Student: The site on this RNA-binding protein from Bacteroidota is mostly helical, and it mixes oily side chains with polar and charged ones. How does a nanobody cover the oily parts without stranding the polar groups away from water?

The target is: MDNRGNNQTTLKEALKAMLEHYKLKGKLNQSRIRHQWEEMMGPSIANYTRDIKLYQGKLFIIIDSAPLRQELSYGKEKIKRLLNEQLGEEAIQEVIIR

The starting nanobody is: EVQLAESGGGLVEPGGSLRLSCAASGRVRRILDAGWGRQAPGKQRELVATITVDGIANYVDSVKGRFTISRDNAKNTVYLQMNSLKPEDTAVYYCNALAYLEEERTEHSWGQGTQVTVSS

Folding the sequences together gives this model.
Amino acid sequence: MDNRGNNQTTLKEALKAMLEHYKLKGKLNQSRIRHQWEEMMGPSIANYTRDIKLYQGKLFIIIDSAPLRQELSYGKEKIKRLLNEQLGEEAIQEVIIR
Amino acid sequence: EVQLAESGGGLVEPGGSLRLSCAASGRVRRILDAGWGRQAPGKQRELVATITVDGIANYVDSVKGRFTISRDNAKNTVYLQMNSLKPEDTAVYYCNALAYLEEERTEHSWGQGTQVTVSS
């Protein structure tokens, strides 16, 4: 009985399951970040927020107002800390205000 | 805590002009959307003019062409220029503003008001 082939199949299935877990966790974190953003900033800034995306540790916050983008950019390090604190993990490495 | 201080009210003859100011203080990074309301004796407070963070203004019909709302972002101040004043403009004028705070959150606030009286 060749355990080498069976071990490789089991390892590939385990890697696939881990990758699906991290993909789902990333989407859950993105959803949690959107909720926290709206709670933290209130409905008016949420109305200026066109989109929020988390991709490979980068949090993109798309803001439909040039002066608001500038003000939020001054606070982006604090925004990162507050959001990671609420998530309970360092899911965000960089905040990008666009 | 955001505090809004109105000034510039007073007594003026019909056809006259006044300029109201609303200065935000506290730990305010920026005024976002803001506006002016007014309340005449025995009446409900009504919205008069609004201005967005991008500077887009809106007015109620009764003041269009006579009133101009503006903002100075460097001073965290909102203005209402009132021209061609009429007795029916007599009211307490209140500033309201949504402020973005240094704590990375917002607070909506009203000022305490400034009296405008248009009378001969």

Tutor: Each candidate mutates the template, meaning the best design so far, and is compared with it. Every structure and every change in binding here is computed, and none is confirmed by measurement. Numbering runs sequentially along each chain, without an antibody scheme. Mutations are always in the binder, which starts with no reliably modelled position on the target.

Student: Does Asp33Gly, in CDR1, leave binding unchanged?

Tutor: No, predicted binding goes down. The mutation removes an acidic side chain and loosens the backbone, but neither version docks convincingly, so no contact explains the drop. Asp33 stays.

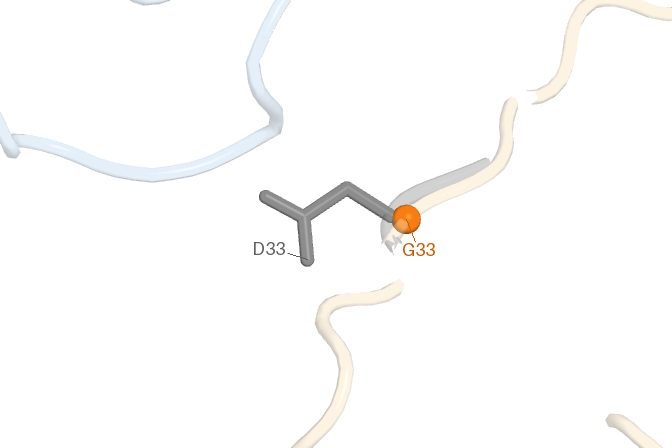
Asp33Gly, with the old binder laid onto the new pose and no target residue close enough to draw; close-ups show old side chains in gray, new ones in orange and target residues in blue. Only one of the repeated predictions is pictured each time, with dashes for its possible hydrogen bonds; the discussion ignores those that don't recur across predictions.

Student: Is Arg30Lys+Asp54Asn+Glu104Ser, one mutation in each CDR, bad news?

Tutor: Yes, predicted binding suffers. It exchanges one base for another and removes two negative charges. Again there is no dependable interface to interpret, and the template stands.

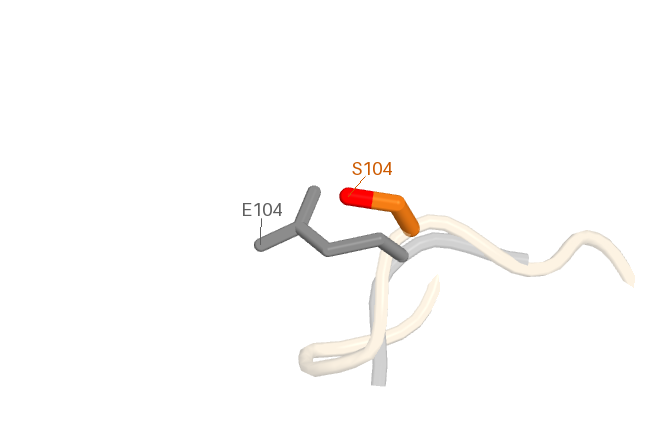
Glu104Ser, with the old binder laid onto the new pose and no target residue near enough to draw.

Student: I only want to keep improvements. Does Thr52Asn+Leu98Gly+Glu102Leu qualify?

Tutor: It qualifies; predicted binding rises sharply, and this becomes the template. A well-defined complex appears, with CDR2's Asn52 grazing the target's Tyr48, while CDR3's Gly98 and Leu102 brush its Ser44 and Lys78. Such light contacts suggest that the mutations help by letting the loops settle, though this candidate cannot say which matters.

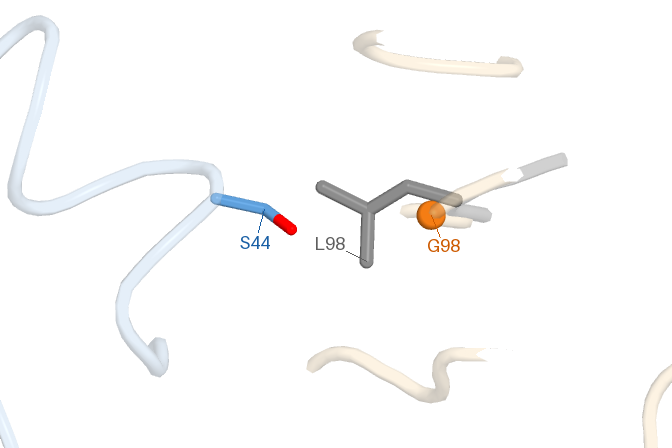
Leu98Gly beside the target's Ser44.

Student: What would you expect from Asn52Tyr+Asp54Glu+Gly98Arg?

Tutor: Much weaker predicted binding, with no stable docking. In the template, Asp54 hydrogen-bonds to the target's Ser65, and Asn52 and Gly98 lie near its Tyr48 and Ser44. All three replacements are larger, so crowding is plausible, but the blame cannot be divided.

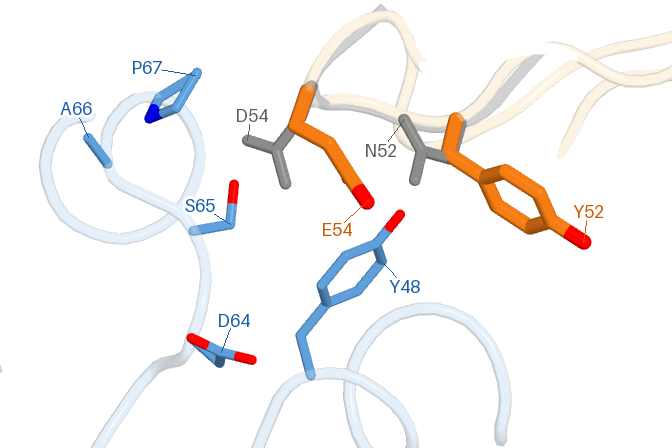
Asp54Glu and Asn52Tyr laid onto the template's pose, near the target's Tyr48, Ser65 and Pro67.

Student: Does Arg29Tyr+Val53Trp leave binding where it is?

Tutor: No, predicted binding falls steeply and the arrangement becomes uncertain. The template's Arg29 skims the target's Glu71, Tyr74 and Gly75, while Val53 rests against its Tyr48 and makes a backbone hydrogen bond to it. Tryptophan may be too bulky there, or losing the positive charge near Glu71 may hurt.

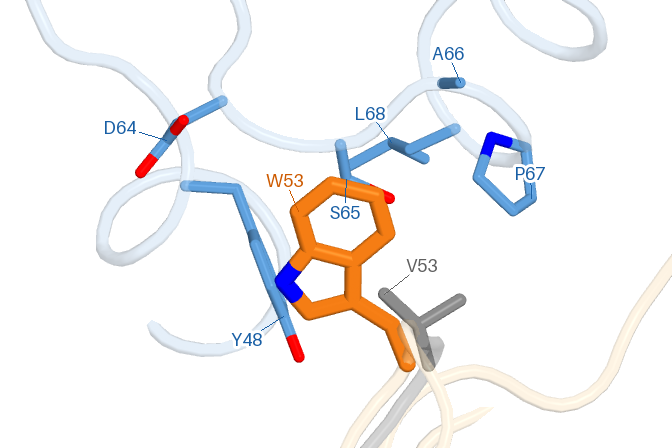
Val53Trp laid onto the template's pose, near the target's Tyr48, Pro67 and Leu68.

Student: Is Tyr100Pro+Glu104Asp, both in CDR3, bad news?

Tutor: Yes, predicted binding suffers badly, and no clear complex remains. Tyr100 normally lies against the target's Met41, Ile45, Glu71 and Leu72, a largely hydrophobic patch that suits a broad ring. Glu104 lies along its Gly75, Lys78, Ile79 and Leu82. Proline removes the aromatic ring and constrains the loop, and aspartate shortens the reach; either could be responsible.

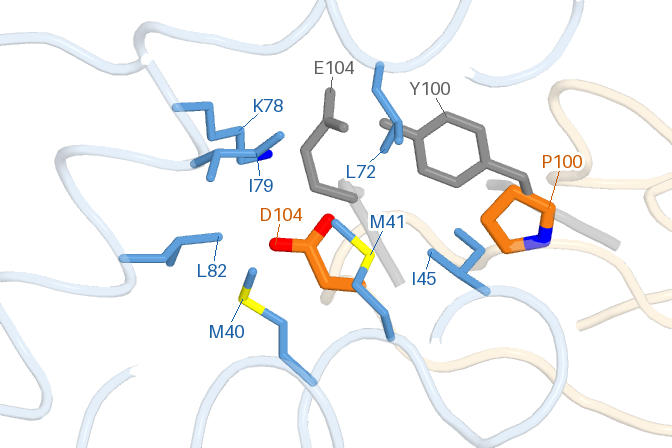
Glu104Asp and Tyr100Pro laid onto the template's pose, near the target's Met41, Ile45, Lys78 and Ile79.

Student: Does Tyr100Met+Arg105Lys+Thr106Tyr qualify as an improvement?

Tutor: It doesn't; predicted binding drops heavily and the docking is unreliable. Besides Tyr100's ring, it alters Arg105, which skirts the target's Met40 and Met41, and Thr106, which nestles against its Met41 and Ile45 and hydrogen-bonds to the Met41 backbone. Tyrosine also has a hydroxyl, but probably holds it too far out to replace threonine's.

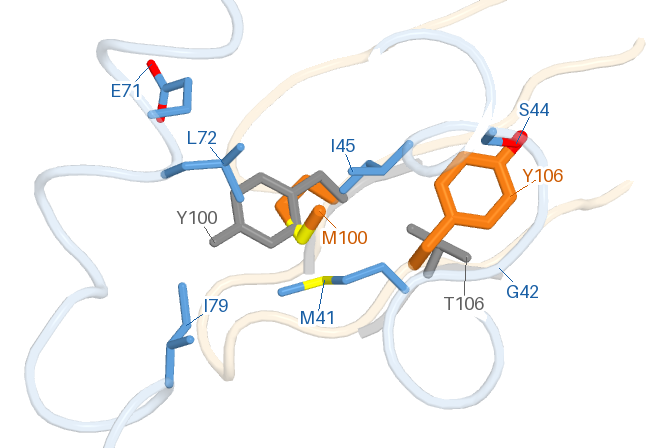
Thr106Tyr and Tyr100Met laid onto the template's pose, near the target's Met41, Ile45 and Leu72.

Student: What should I expect from Leu32Ala+Leu102Val+Thr106Ala?

Tutor: Expect far weaker binding in the model, without a settled position. CDR1's Leu32 covers the target's Ser44 and Ile45, and Leu102 just reaches its Lys78. Shrinking these and Thr106 together presumably leaves gaps, and alanine lacks a hydroxyl for the Met41 backbone.

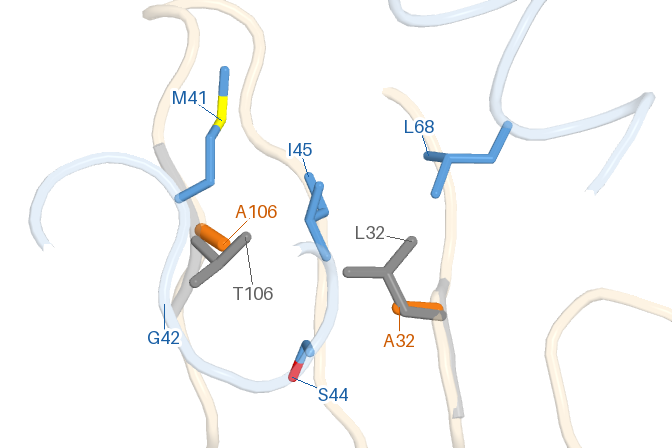
Thr106Ala and Leu32Ala laid onto the template's pose, near the target's Met41, Ser44 and Ile45.

Student: Does Arg29Lys+Asn52Ala leave binding unchanged?

Tutor: No, predicted binding goes far down, and the interface loses definition. Lysine keeps the charge near the target's Glu71 but lacks arginine's flat guanidinium group, and alanine removes the amide near its Tyr48. Both original contacts are faint and hardly explain so large a loss.

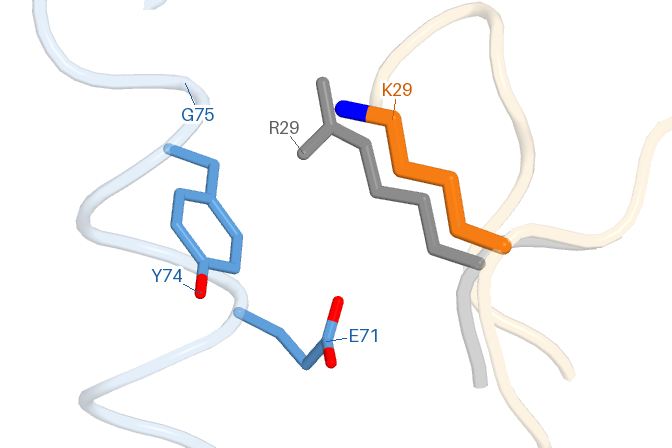
Arg29Lys laid onto the template's pose, near the target's Glu71, Tyr74 and Gly75.

Student: Is Asn52Thr alone, restoring the starting residue, bad news?

Tutor: Yes, predicted binding suffers greatly, and the defined complex disappears. This isolates Asn52 as something the template depends on. Since it only grazes the target's Tyr48, I infer a role in shaping CDR2. Its loss could also account for the declines with tyrosine and alanine there.

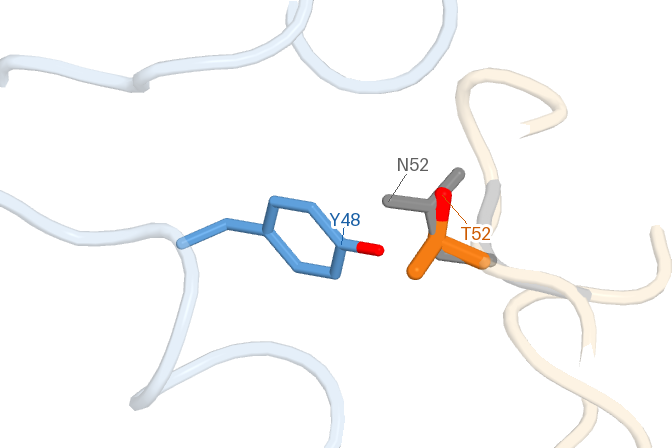
Asn52Thr laid onto the template's pose, beside the target's Tyr48.

Student: Does Arg29Asn+Arg30Lys+Val53Leu earn a place?

Tutor: It doesn't; predicted binding is far lower, with no trustworthy docking. The template's Arg30 leans on the target's Glu71 and forms a salt bridge with it, which lysine could in principle keep. Asparagine removes the neighboring charge, and leucine moves the branch point of the side chain facing the target's Tyr48. Their effects cannot be separated.

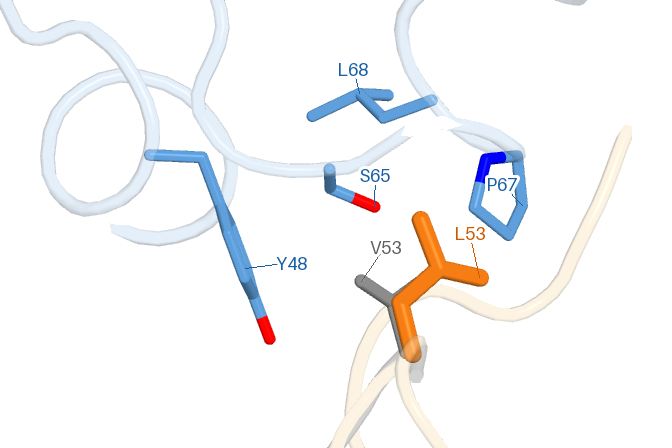
Val53Leu laid onto the template's pose, near the target's Tyr48, Pro67 and Leu68.

Student: What would you expect from Asp54Tyr?

Tutor: Much weaker predicted binding, and the model no longer places the binder firmly. Aspartate's short carboxylate hydrogen-bonds to Ser65 in a target loop, and a large neutral ring probably cannot reproduce that geometry. The earlier glutamate candidate is consistent with length mattering, although it carries other mutations.

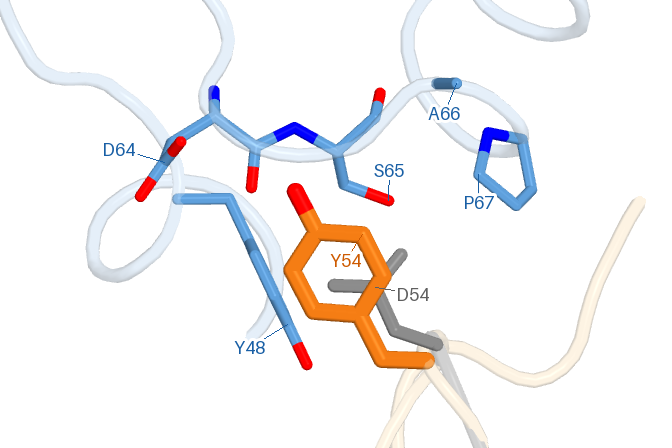
Asp54Tyr laid onto the template's pose, near the target's Asp64, Ser65 and Ala66.

Student: Does Val53Ile leave binding unchanged?

Tutor: No, predicted binding goes up, and this is the new template. Isoleucine keeps valine's contact with the target's Tyr48 and also reaches its Pro67 and Leu68, though the backbone hydrogen bond no longer shows. The extra carbon seems to fill hydrophobic space while preserving branching next to the backbone, which leucine and tryptophan lack.

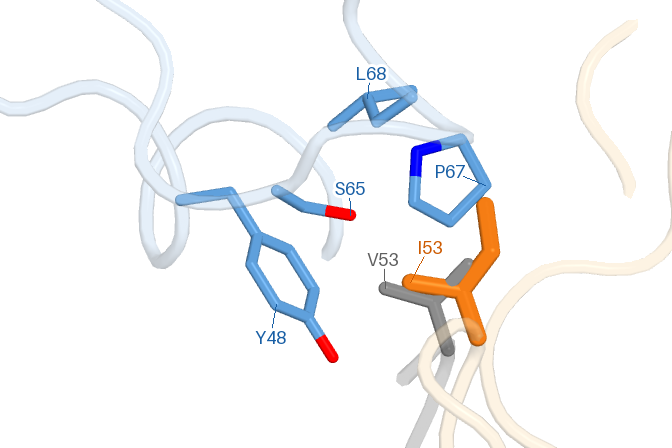
Val53Ile among the target's Tyr48, Pro67 and Leu68.

Student: Is Leu102Glu+Glu104Pro bad news?

Tutor: Yes, predicted binding suffers, although the complex holds together. Glu102 brushes the target's Lys78 just as leucine does. Pro104 still meets its Lys78, Ile79 and Leu82 but misses Gly75, so reduced coverage may be the cost. The surviving pose shows that Leu102 is not essential for docking in this model. The template stays.

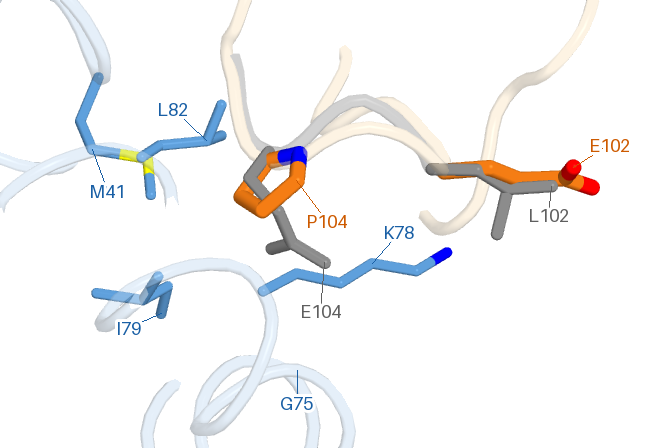
Glu104Pro and Leu102Glu near the target's Gly75, Lys78, Ile79 and Leu82.

Student: Does Asn52Tyr+Tyr100His qualify?

Tutor: It doesn't; predicted binding plunges and the placement is doubtful. Histidine offers a smaller, more polar ring to the target's Met41, Ile45 and Leu72. But losing Asn52 near its Tyr48 might suffice, so this says little about histidine itself.

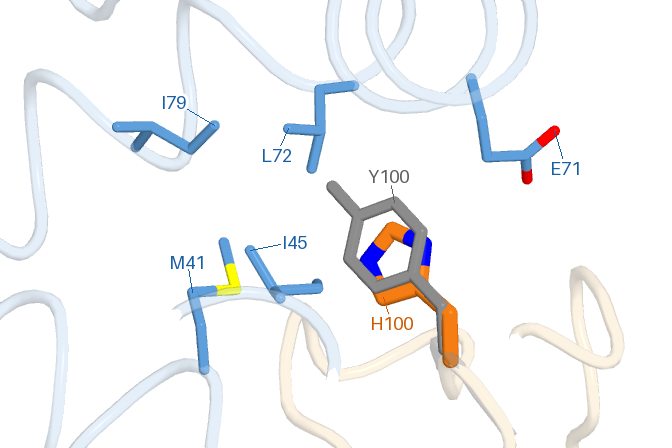
Tyr100His near the target's Met41, Ile45, Glu71 and Leu72.

Student: What should I expect from Arg29Leu?

Tutor: Expect far weaker predicted binding, with no firm docking. In the current template, Arg29 lies against the target's Glu71. Leucine is shorter and uncharged, so reach or charge may matter. Lysine doesn't settle which, because that candidate also loses Asn52.

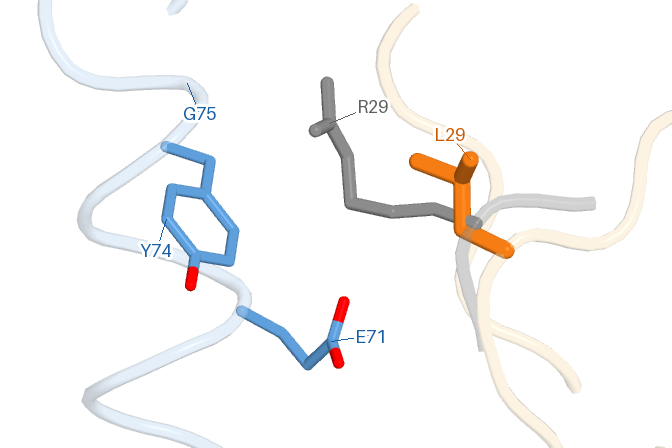
Arg29Leu near the target's Glu71, Tyr74 and Gly75.

Student: Does Arg29Phe+Tyr100Arg+Glu104Asp leave binding as it is?

Tutor: No, predicted binding falls a long way and the complex is unresolved. It removes the arginine beside the target's Glu71, brings a charge to its oily Met41, Ile45 and Leu72, and shortens the side chain along its Ile79 and Leu82. Any of these could contribute.

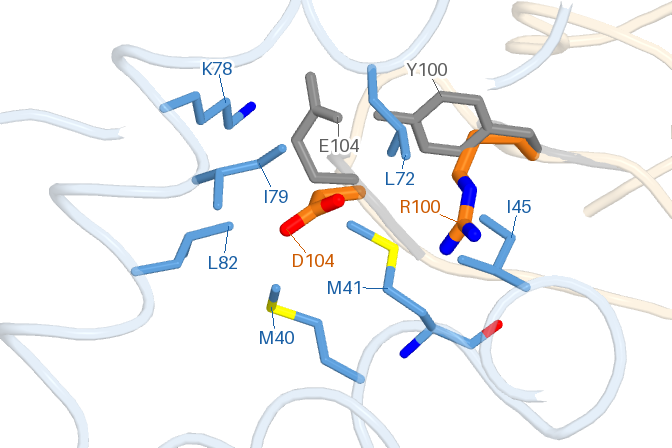
Glu104Asp and Tyr100Arg laid onto the template's pose, near the target's Met41, Ile45, Leu72 and Ile79.

Student: Is Arg105Leu bad news?

Tutor: Yes, predicted binding suffers severely, and the binder has no dependable position. Arg105 only skims the target's Met40 and Met41, which might seem to welcome leucine, so the contacts don't explain this. Arginine may support CDR3's shape or the overall charge balance.

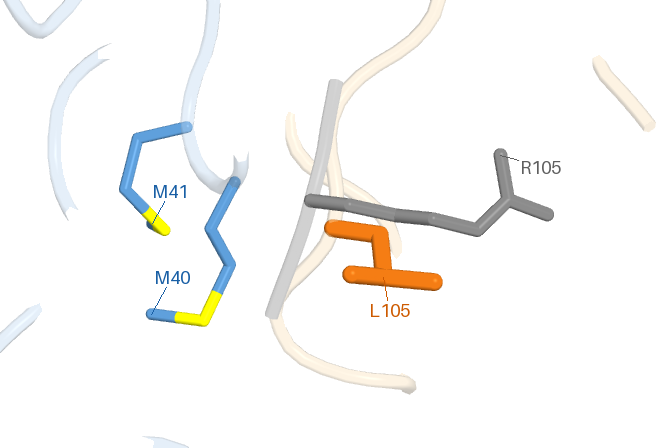
Arg105Leu beside the target's Met40 and Met41.

Student: Does Arg30Ile+Ala99Val qualify?

Tutor: It qualifies; predicted binding goes up, and it becomes the template. Ile30 still rests on the target's Glu71, without the salt bridge, while Val99 in CDR3 makes no lasting target contact. Elsewhere, Arg29 gains contact with the target's Tyr74, and Tyr100 with its Leu68. The loops may be seating more snugly, but neither mutation can take the credit alone.

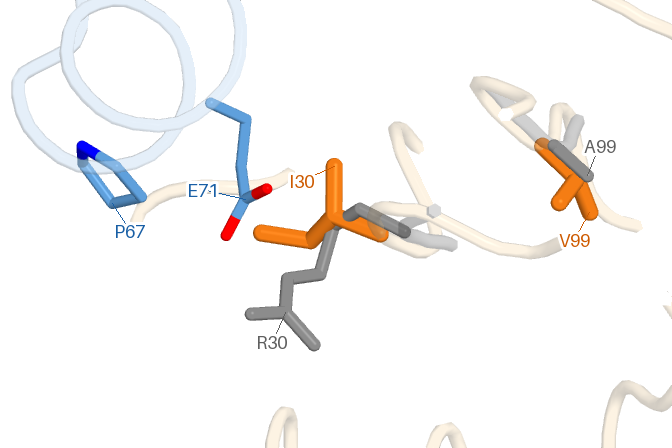
Arg30Ile and Ala99Val, with the target's Pro67 and Glu71.

Student: Which design comes out best overall?

Tutor: That one, carrying Arg30Ile+Thr52Asn+Val53Ile+Leu98Gly+Ala99Val+Glu102Leu. It is predicted to bind far better than the start, with a confidently modelled interface.

Its sequence is: EVQLAESGGGLVEPGGSLRLSCAASGRVRIILDAGWGRQAPGKQRELVATINIDGIANYVDSVKGRFTISRDNAKNTVYLQMNSLKPEDTAVYYCNAGVYLLEERTEHSWGQGTQVTVSS

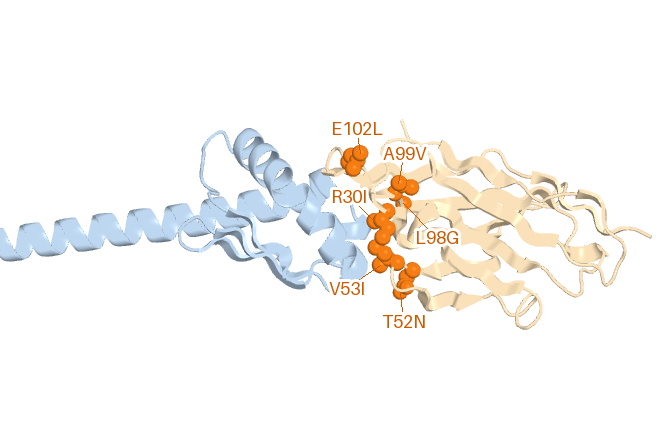
The whole final complex, with the target in pale blue, the binder in pale orange and side chains that differ from the start as orange spheres.

Student: So what does this target want from a binder?

Tutor: The predictions favor close hydrophobic coverage, edged with short hydrogen-bonding side chains. In CDR3, the aromatic Tyr100 covers the target's Met41, Ile45, Leu68, Glu71 and Leu72. The small Thr106 bonds to its Met41 backbone, His108 bonds to its Ser44, and the long Glu104 stretches from its Gly75 to Leu82. In CDR1, Leu32 adds cover over the target's Ile45, Asp33 bonds to its Tyr48, and Arg29 and Ile30 meet its Glu71, where a salt bridge from position 30 is dispensable. Most of these preferences rest on modelled contacts and combined mutations, so they are tentative.

Single mutations give firmer predictions. They favor the branched, hydrophobic Ile53 against the target's Tyr48, Pro67 and Leu68, the short acid Asp54 at its Ser65, and keeping Arg29, Asn52 and Arg105. They argue against a bulky ring at 54, threonine at 52 and leucine in place of either arginine, and against assuming that a residue with only light contact is free to change.